Engineer: The target is a transposase IS200-like domain-containing protein from Gammaproteobacteria: MVRYRRDYSPGASYFFTLILLDRQSNYLTKYINHLSNAFRTVRAKANFTTHAIVVLPDHIHCIWQLPFDDSEYSKRIRLIKTYFTQSLLKLNIPLKKNNRGNVNLWQNRFWEHRIRDDGDLQTHVDYIHYNPVKHGYVKSPIEWPYSTIHRFIKNGVIDDTWGASN

The starting binder is a nanobody, numbered sequentially along its chain: QVQLVESGGGLVQAGDSLRLSCAASGRTSRITIQGWFRQAPGKERERVASIFIVNLSTDYADSVKGRFTISRDNAKRTLYLQMNTLKPEDTAVYYCAAKFSSKPTYWGQGTQVTVSS

This is the structural model for those sequences.
């Protein structure tokens, strides 16, 4: 039997995918400000930076850089999930509970991939920024508001036609 | 390939201030985090301070909080460490470090800081 094992490389950059249990929901974008607050709260306790991120209604793709000698991305992700879920409960949004009485908002597992080189980084940044087009939410990546693509355009890394159909 | 060159070390008295600089050259656009490390005789190299390039957020070792300040001039690609209220226990070789996820940490050659009582 093959079991999944987490990659733990101190000070590394990682690509993550976090997914809601209900794939038809829109909670992440509807409550984007509460999600942003959850990220901010965790960064204040356990620092990291986000190189790229896209927030879709039911899932998140992001690339993080961890501090030197720090590999604790699982704790950060768990706290983000917890703080966001608590925010929704405070809004009286009815959320299902699992067999242990815990709120059942998120898929238990998240996906991680250690960024291995510059090409791997670029591939995942492109995937992140193009993802709303891939899912059919918009026709051009710049039309999606919950994305770091706007920062990349502002900083001159890419132009505003990146990923647009011809 | 990144090259790091430290400067600003020297001999000072306890209570003095000193400013270290680290100039980065080469393919620096992919650096995601920089830091200062130090190694005293007979001790392991330890992280003193670090700074994320994207948002300039900082982390400090407890032993230097409130006395040392890390900063970076992104236009000049120069990392600084302002060291105030220096103590004899701050005596060490100070190393500039830079990292990208998939590559080994790039190190400078180090600059000696000696604090006499």
């Amino acid at each position: 039997m093959v079991r999944y094992r987490r990659d733990y490389s101190p000070g590394a950059s990682y690509f993550f995918t976090l997914i809601l249990l209900d794939r038809q929901s829109n909670y992440l974008t509807k409550y984007i400000n509460h999600l942003s607050n959850a990220f901010r709260t965790v960064r204040a306790k356990a620092n990291f930076t986000t190189h790229a991120i896209v927030v879709l209604p039911d899932h998140i793709h992001c690339i993080w850089q961890l501090p030197f000698d720090d590999s604790e991305y699982s704790k950060r992700i768990r706290l983000i999930k917890t703080y966001f879920t608590q925010s929704l409960l405070k809004l009286n949004i009815p959320l299902k509970k699992n067999n242990r009485g815990n709120v059942n908002l998120w898929q238990n597992r998240f996906w991680e991939h250690r960024i291995r080189d510059d090409g791997d980084l670029q591939t995942h940044v492109d995937y992140i920024h193009y993802n709303p087009v891939k899912h059919g939410y918009v026709k051009s990546p710049i039309e999606w508001p919950y994305s770091t693509i706007h920062r990349f355009i502002k900083n001159g890394v890419i132009d505003d036609t990146w990923g647009a159909s011809n | 390939q990144v090259q790091l060159v430290e400067s600003g070390g020297g001999l000072v008295q306890a209570g003095d201030s000193l400013r270290l600089s680290c100039a980065a050259s080469g393919r620096t656009s992919r650096i995601t985090i920089q830091g200062w490390f130090r190694q005293a005789p007979g001790k392991e190299r330890e992280r003193v301070a670090s700074i994320f390039i994207v948002n300039l957020s900082t982390d400090y070792a407890d032993s230097v909080k409130g006395r040392f300040t890390i900063s970076r001039d992104n236009a000049k690609r120069t990392l600084y460490l302002q060291m105030n209220t220096l103590k004899p226990e701050d005596t060490a070789v100070y190393y500039c470090a830079a990292k990208f996820s998939s590559k080994p940490t790039y190190w400078g050659q180090g600059t000696q800081v000696t604090v006499s009582s």

How does it sit on the target?

Analyst: Its placement is too uncertain to assign any contacts. All the structures and outcomes we discuss are computed predictions about the interface, not measurements.

Engineer: Take D59Y in the binder's CDR2 loop with S102N in CDR3. What happens?

Analyst: Neither original residue has a known partner. The mutant is predicted to bind more weakly than the start. It trades an acid for an aromatic ring and a hydroxyl for an amide, but its position is just as uncertain, so contacts offer no explanation.

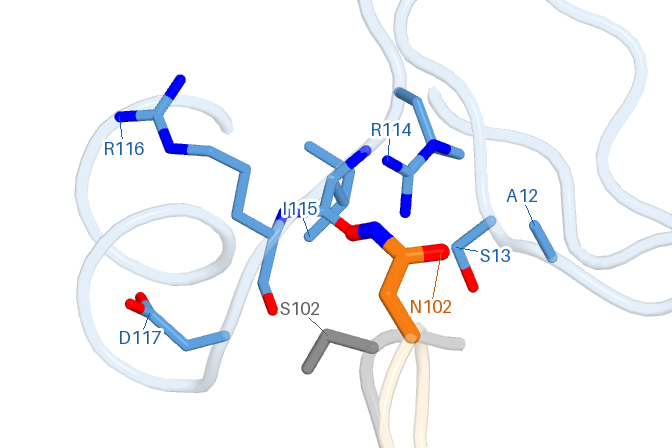
S102N near target residues S13, I115 and D117, with the old side chain gray, the new one orange and the target's residues blue. Only one of the repeated predictions is pictured each time, with dashes for its possible hydrogen bonds; some don't hold up in repeat predictions, and the text doesn't count them.

Engineer: What about F52L alone, in CDR2?

Analyst: F52 has no dependable contacts in the start, and the prediction is weaker binding. Leucine keeps the hydrophobic character and gives up the ring, but without a reliable pose I cannot say what that costs locally.

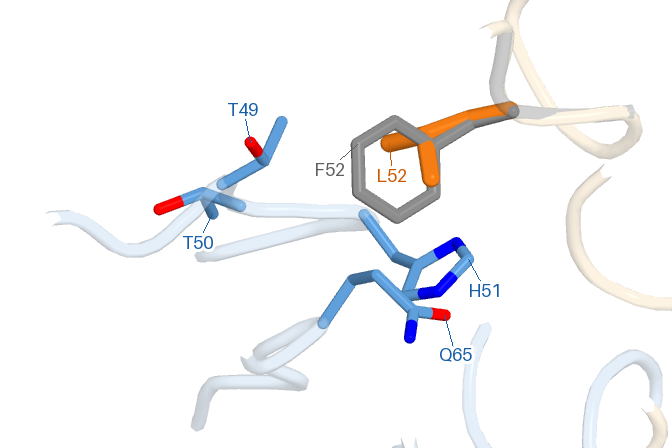
F52L near target T49, H51 and Q65, with the old binder laid onto the new pose.

Engineer: And R30K with Q34I, both in CDR1?

Analyst: I cannot place either original side chain against the target. This pair is also expected to bind more weakly. Lysine preserves the positive charge and isoleucine removes a polar group, while the docking stays unresolved.

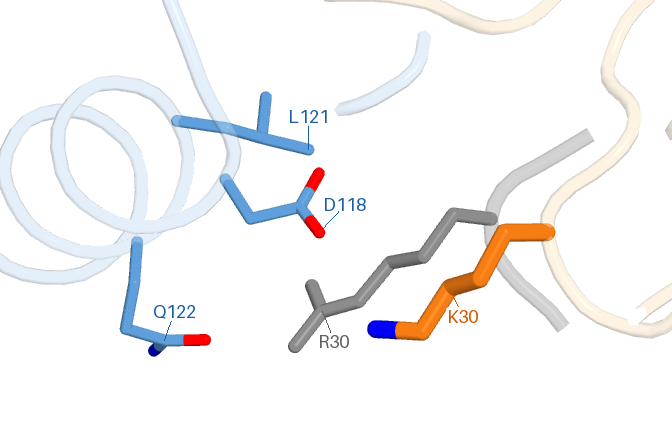
R30K with target D118, L121 and Q122.

Engineer: How does G35R in CDR1 fare with F100Y in CDR3?

Analyst: Again the old residues have no assignable partners, and predicted binding weakens. Arginine adds considerable bulk where glycine has no side chain, but no trustworthy complex emerges to show whether that or the tyrosine matters.

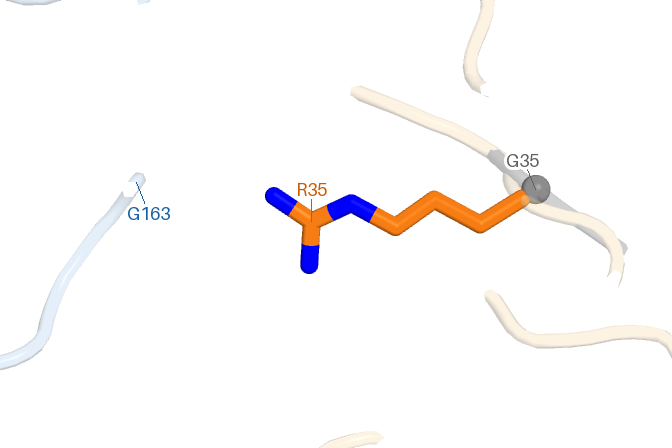
G35R near target G163, with the old binder laid onto the new pose.

Engineer: Suppose we combine T58H in CDR2 with S102D.

Analyst: What T58 and S102 touch is unknown. The model has this mutant binding more weakly than the start. The new ring and negative charge bring no settled orientation, leaving the cause open.

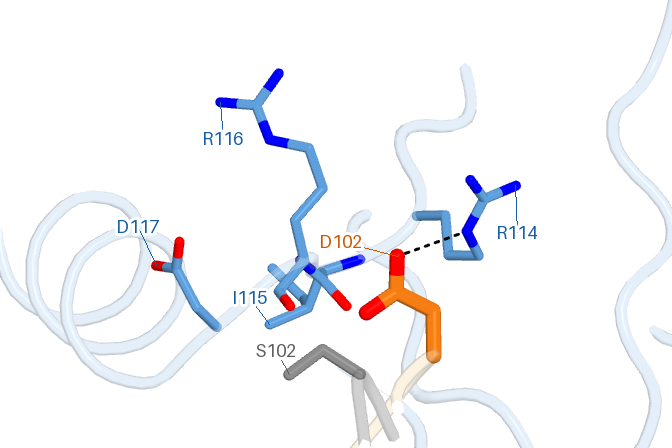
S102D beside target R114, I115, R116 and D117.

Engineer: What does I33F in CDR1 do alongside S102T?

Analyst: Neither old residue has established contacts, and weaker binding is predicted. Both side chains grow, yet neither can be located reliably on the target.

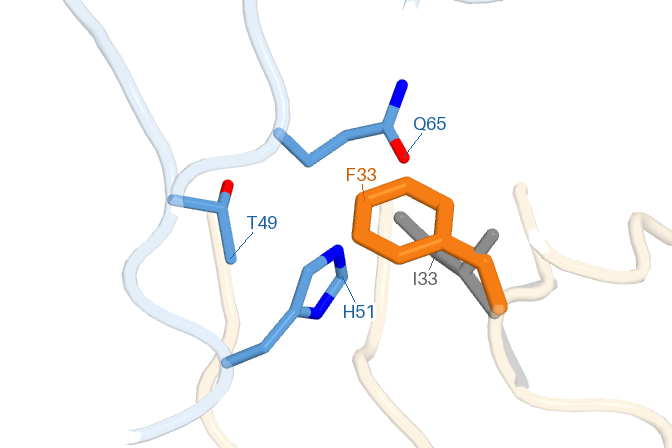
I33F near target T49, H51 and Q65, with the old binder laid onto the new pose.

Engineer: And two CDR3 substitutions, F100L and T105G?

Analyst: The partners of F100 and T105 are likewise undefined. With both side chains trimmed, the nanobody is predicted to bind more weakly. Its placement remains doubtful, so I cannot point to a lost contact.

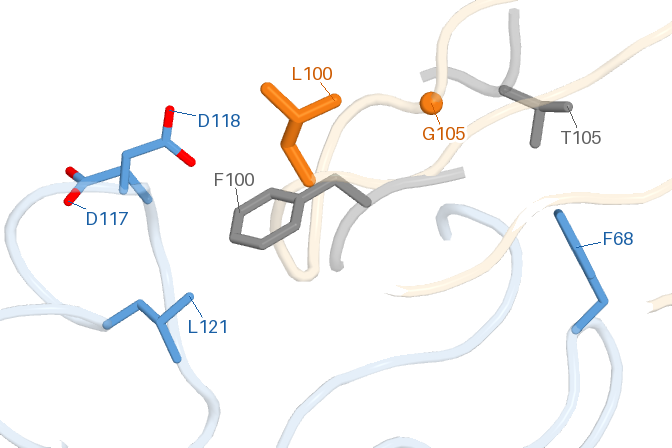
F100L and T105G with target F68, D117, D118 and L121.

Engineer: What if I33F is paired with D59P?

Analyst: There are no firm contacts to compare against, and computed binding is weaker. Proline restricts the backbone, but this complex is too uncertain to implicate either substitution. The start is still the running best.

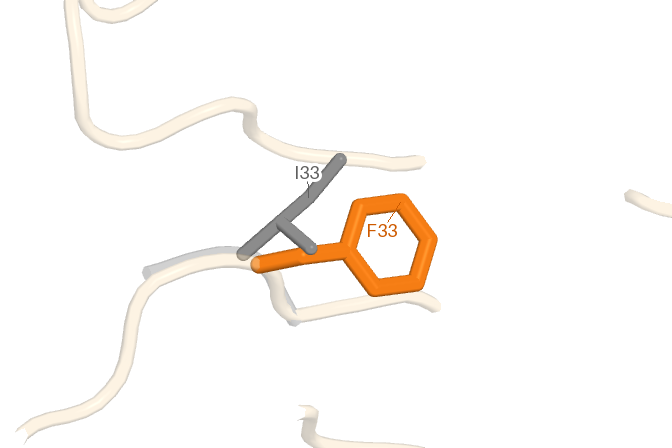
I33F, with the old binder laid onto the new pose and no target residue close enough to draw.

Engineer: How about T32S in CDR1 with K103G in CDR3?

Analyst: T32 and K103 have no identifiable partners. This mutant is predicted to bind more tightly and becomes the running best, carrying both substitutions forward. It also takes up a well-defined pose. Binder S32 lies against Q65, on a target strand, and hydrogen-bonds to it, while G103 makes no lasting contact. Removing a methyl group may ease the approach to Q65, or losing the lysine may let CDR3 settle. The pair does not separate these possibilities.

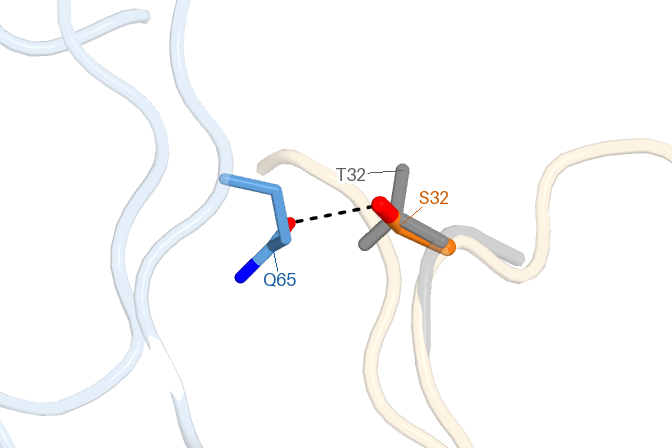
T32S beside target Q65.

Engineer: From there, what do D59N and S101G do?

Analyst: Binder D59 grazes target N47, and the backbone of S101, in CDR3, hydrogen-bonds to target S13. The mutant is expected to bind more weakly than the running best. The defined pose disappears too. Glycine can still make backbone hydrogen bonds, but its flexibility may loosen the loop. Losing the charge at 59 could also contribute.

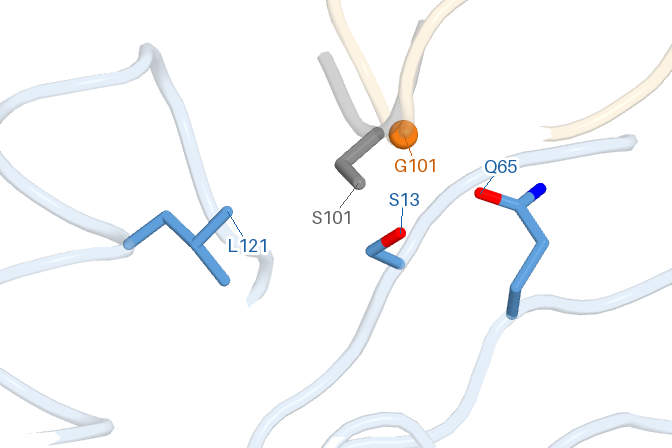
S101G with target S13, Q65 and L121.

Engineer: Consider S32A with S57N in CDR2.

Analyst: Binder S32 has its hydrogen bond to target Q65, and S57 has one to target N47. Predicted binding is essentially unchanged, so the running best stays. A32 still rests against Q65, while N57 only brushes target R43 and N47. Both hydrogen bonds vanish at little apparent cost, which suggests that neither is essential and that a small side chain at 32 may be enough.

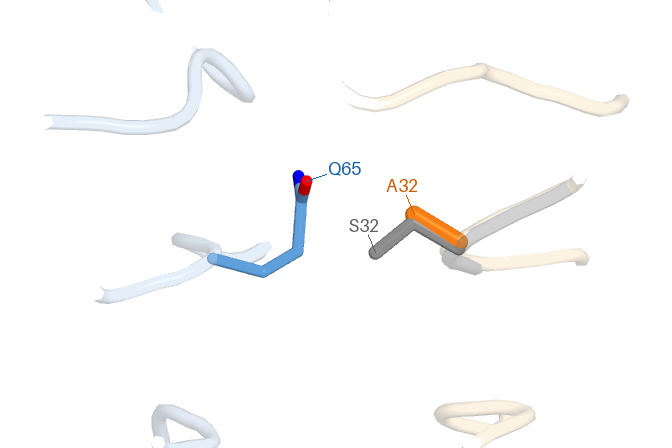
S32A beside target Q65.

Engineer: What does F52L do in this background?

Analyst: Here binder F52 nestles against target N47, F48, T49, Q65, L66 and P67. The mutant is predicted to bind far more weakly. With leucine, the nanobody no longer has a dependable pose. This single substitution suggests that the broad, flat ring anchors the interface by bridging two stretches of target chain, which a smaller, branched side chain cannot cover as well.

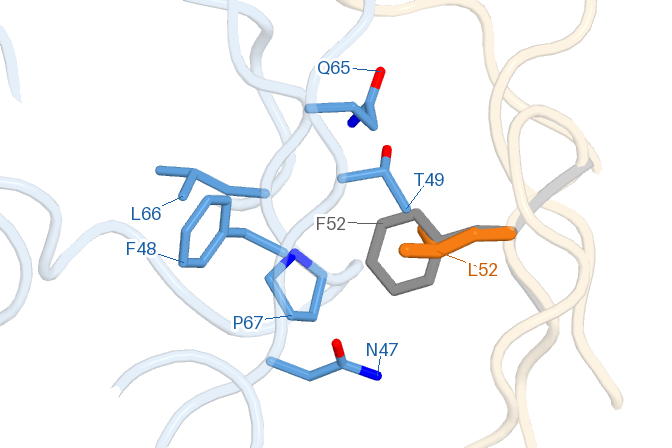
F52L with target N47, F48, T49, Q65, L66 and P67, the variant laid onto the earlier design's pose.

Engineer: And S102V by itself?

Analyst: Binder S102 rests against target D117. Tighter binding is predicted, and valine joins the running best. V102 reaches target I115 and D118 as well as D117. Elsewhere, binder D59 now presses against target P67, and the F100 backbone gains a hydrogen bond to target Q65.

Valine probably supplies a compact nonpolar surface for I115 and the carbon portions of the aspartates, helping the loop seat. Asparagine, aspartate and threonine at 102 all appeared in mutants with weaker predicted binding. That fits, though each had a second substitution and lacked a defined pose.

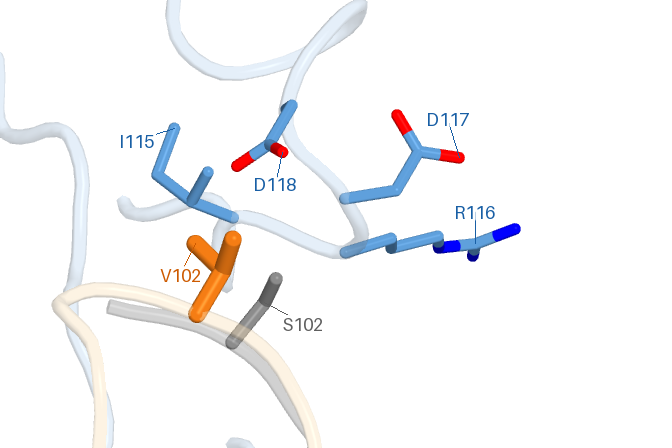
S102V with target I115, R116, D117 and D118.

Engineer: What happens with V54T in CDR2 and S101A?

Analyst: Binder V54 lies against target T49, and S101 has its backbone hydrogen bond to target S13. The pair is predicted to bind more tightly, so both enter the running best. T54 makes only glancing contact with T49. A101 keeps the backbone bond and adds contact with target H51. Its methyl may fit there while leaving the loop less floppy than glycine would, but the threonine could share the credit.

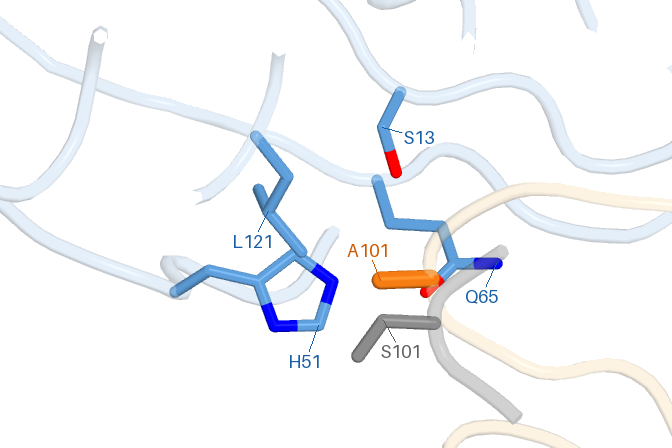
S101A with target S13, H51, Q65 and L121.

Engineer: How do Q34M and T105L fare together?

Analyst: Binder Q34 and T105 each just skim F68, in a target loop. The modelled result is tighter binding, and both are carried into the running best. M34 remains at the fringe of F68, whereas L105 sits snugly against it. Leucine's longer nonpolar side chain plausibly covers more of the aromatic ring, which glycine at 105 could not do. Methionine may help too, since neither substitution appears alone.

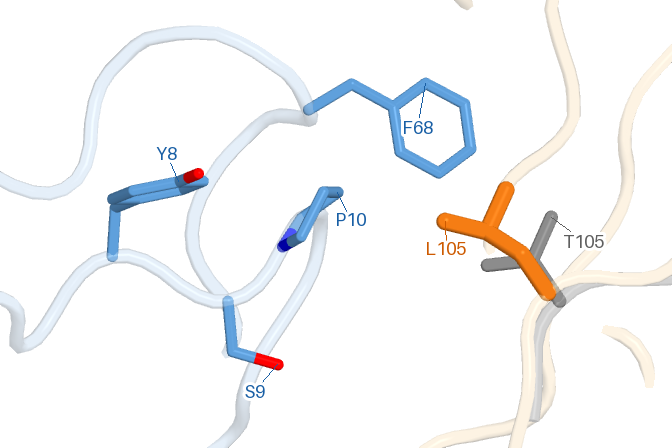
T105L with target Y8, S9, P10 and F68.

Engineer: What about I33Q with A101P?

Analyst: Binder I33 leans on target P67 and F68, while A101 touches target H51 and bonds through its backbone to S13. This mutant is predicted to bind more weakly, and the running best stands. Q33 keeps both contacts and adds hydrogen bonds to the backbone of target L66 and F68. P101 retains the S13 bond but loses H51. Burying a polar amide may cost more than its new bonds return, or proline may constrain CDR3 unfavorably. Extra hydrogen bonds alone do not ensure a better design.

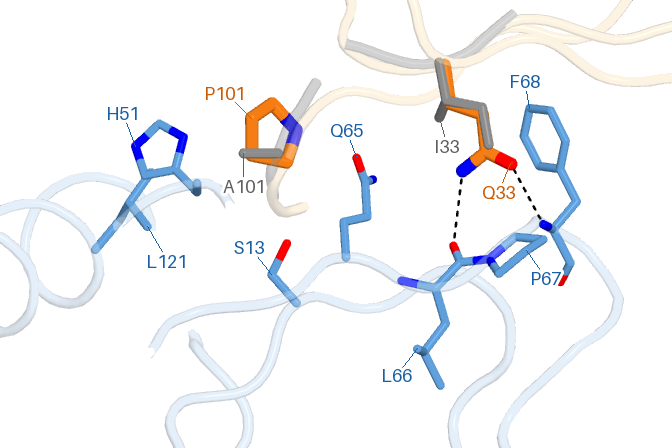
I33Q and A101P with target S13, H51, Q65, L66, P67 and F68.

Engineer: Which design comes out best overall?

Analyst: The one carrying T32S, Q34M, V54T, S101A, S102V, K103G and T105L. It has a confidently modelled interface and is predicted to bind far more tightly than the start.

Its sequence is: QVQLVESGGGLVQAGDSLRLSCAASGRTSRISIMGWFRQAPGKERERVASIFITNLSTDYADSVKGRFTISRDNAKRTLYLQMNTLKPEDTAVYYCAAKFAVGPLYWGQGTQVTVSS

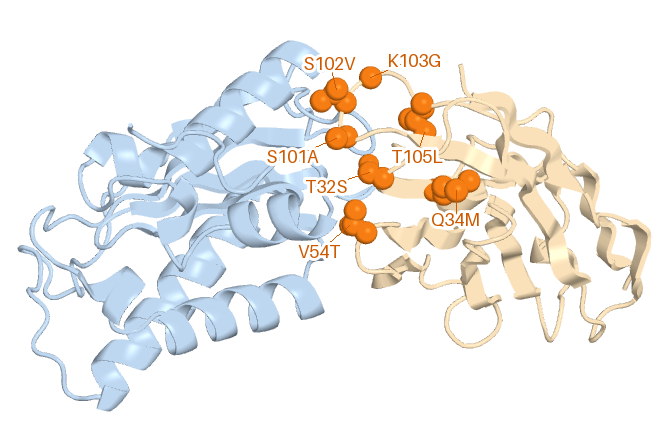
The whole final complex, with the target pale blue, the binder pale orange and the side chains that differ from the start as orange spheres.

Engineer: So what does this target want from a binder?

Analyst: The predictions favor an aromatic anchor surrounded by close nonpolar packing. The best-supported choices, each isolated by a single substitution, are binder F52 across target residues 47 to 49 and 65 to 67, and the compact, hydrophobic V102 against target I115, D117 and D118. Target F68 is another focus, surrounded by binder I33, F37, S50, K99 and L105. Isoleucine at 33 and leucine at 105 seem to suit it, although that evidence comes from paired substitutions.

Small residues are favored at binder positions 32, 101 and 103, with the same caveat. The backbones of binder F100 and A101 hydrogen-bond to target Q65 and S13. In the final complex, binder S32 also bonds to target Q65, T54 to target T49, and S57 and D59 to target N47, while the framework's R47 forms a salt bridge with target D69. The bonds from S32 and S57 appear dispensable.

Above all, the predictions argue against shrinking F52 to leucine. More tentatively, they disfavor polar side chains at 102, glycine or proline at 101, and exchanging isoleucine at 33 for glutamine even though it adds hydrogen bonds.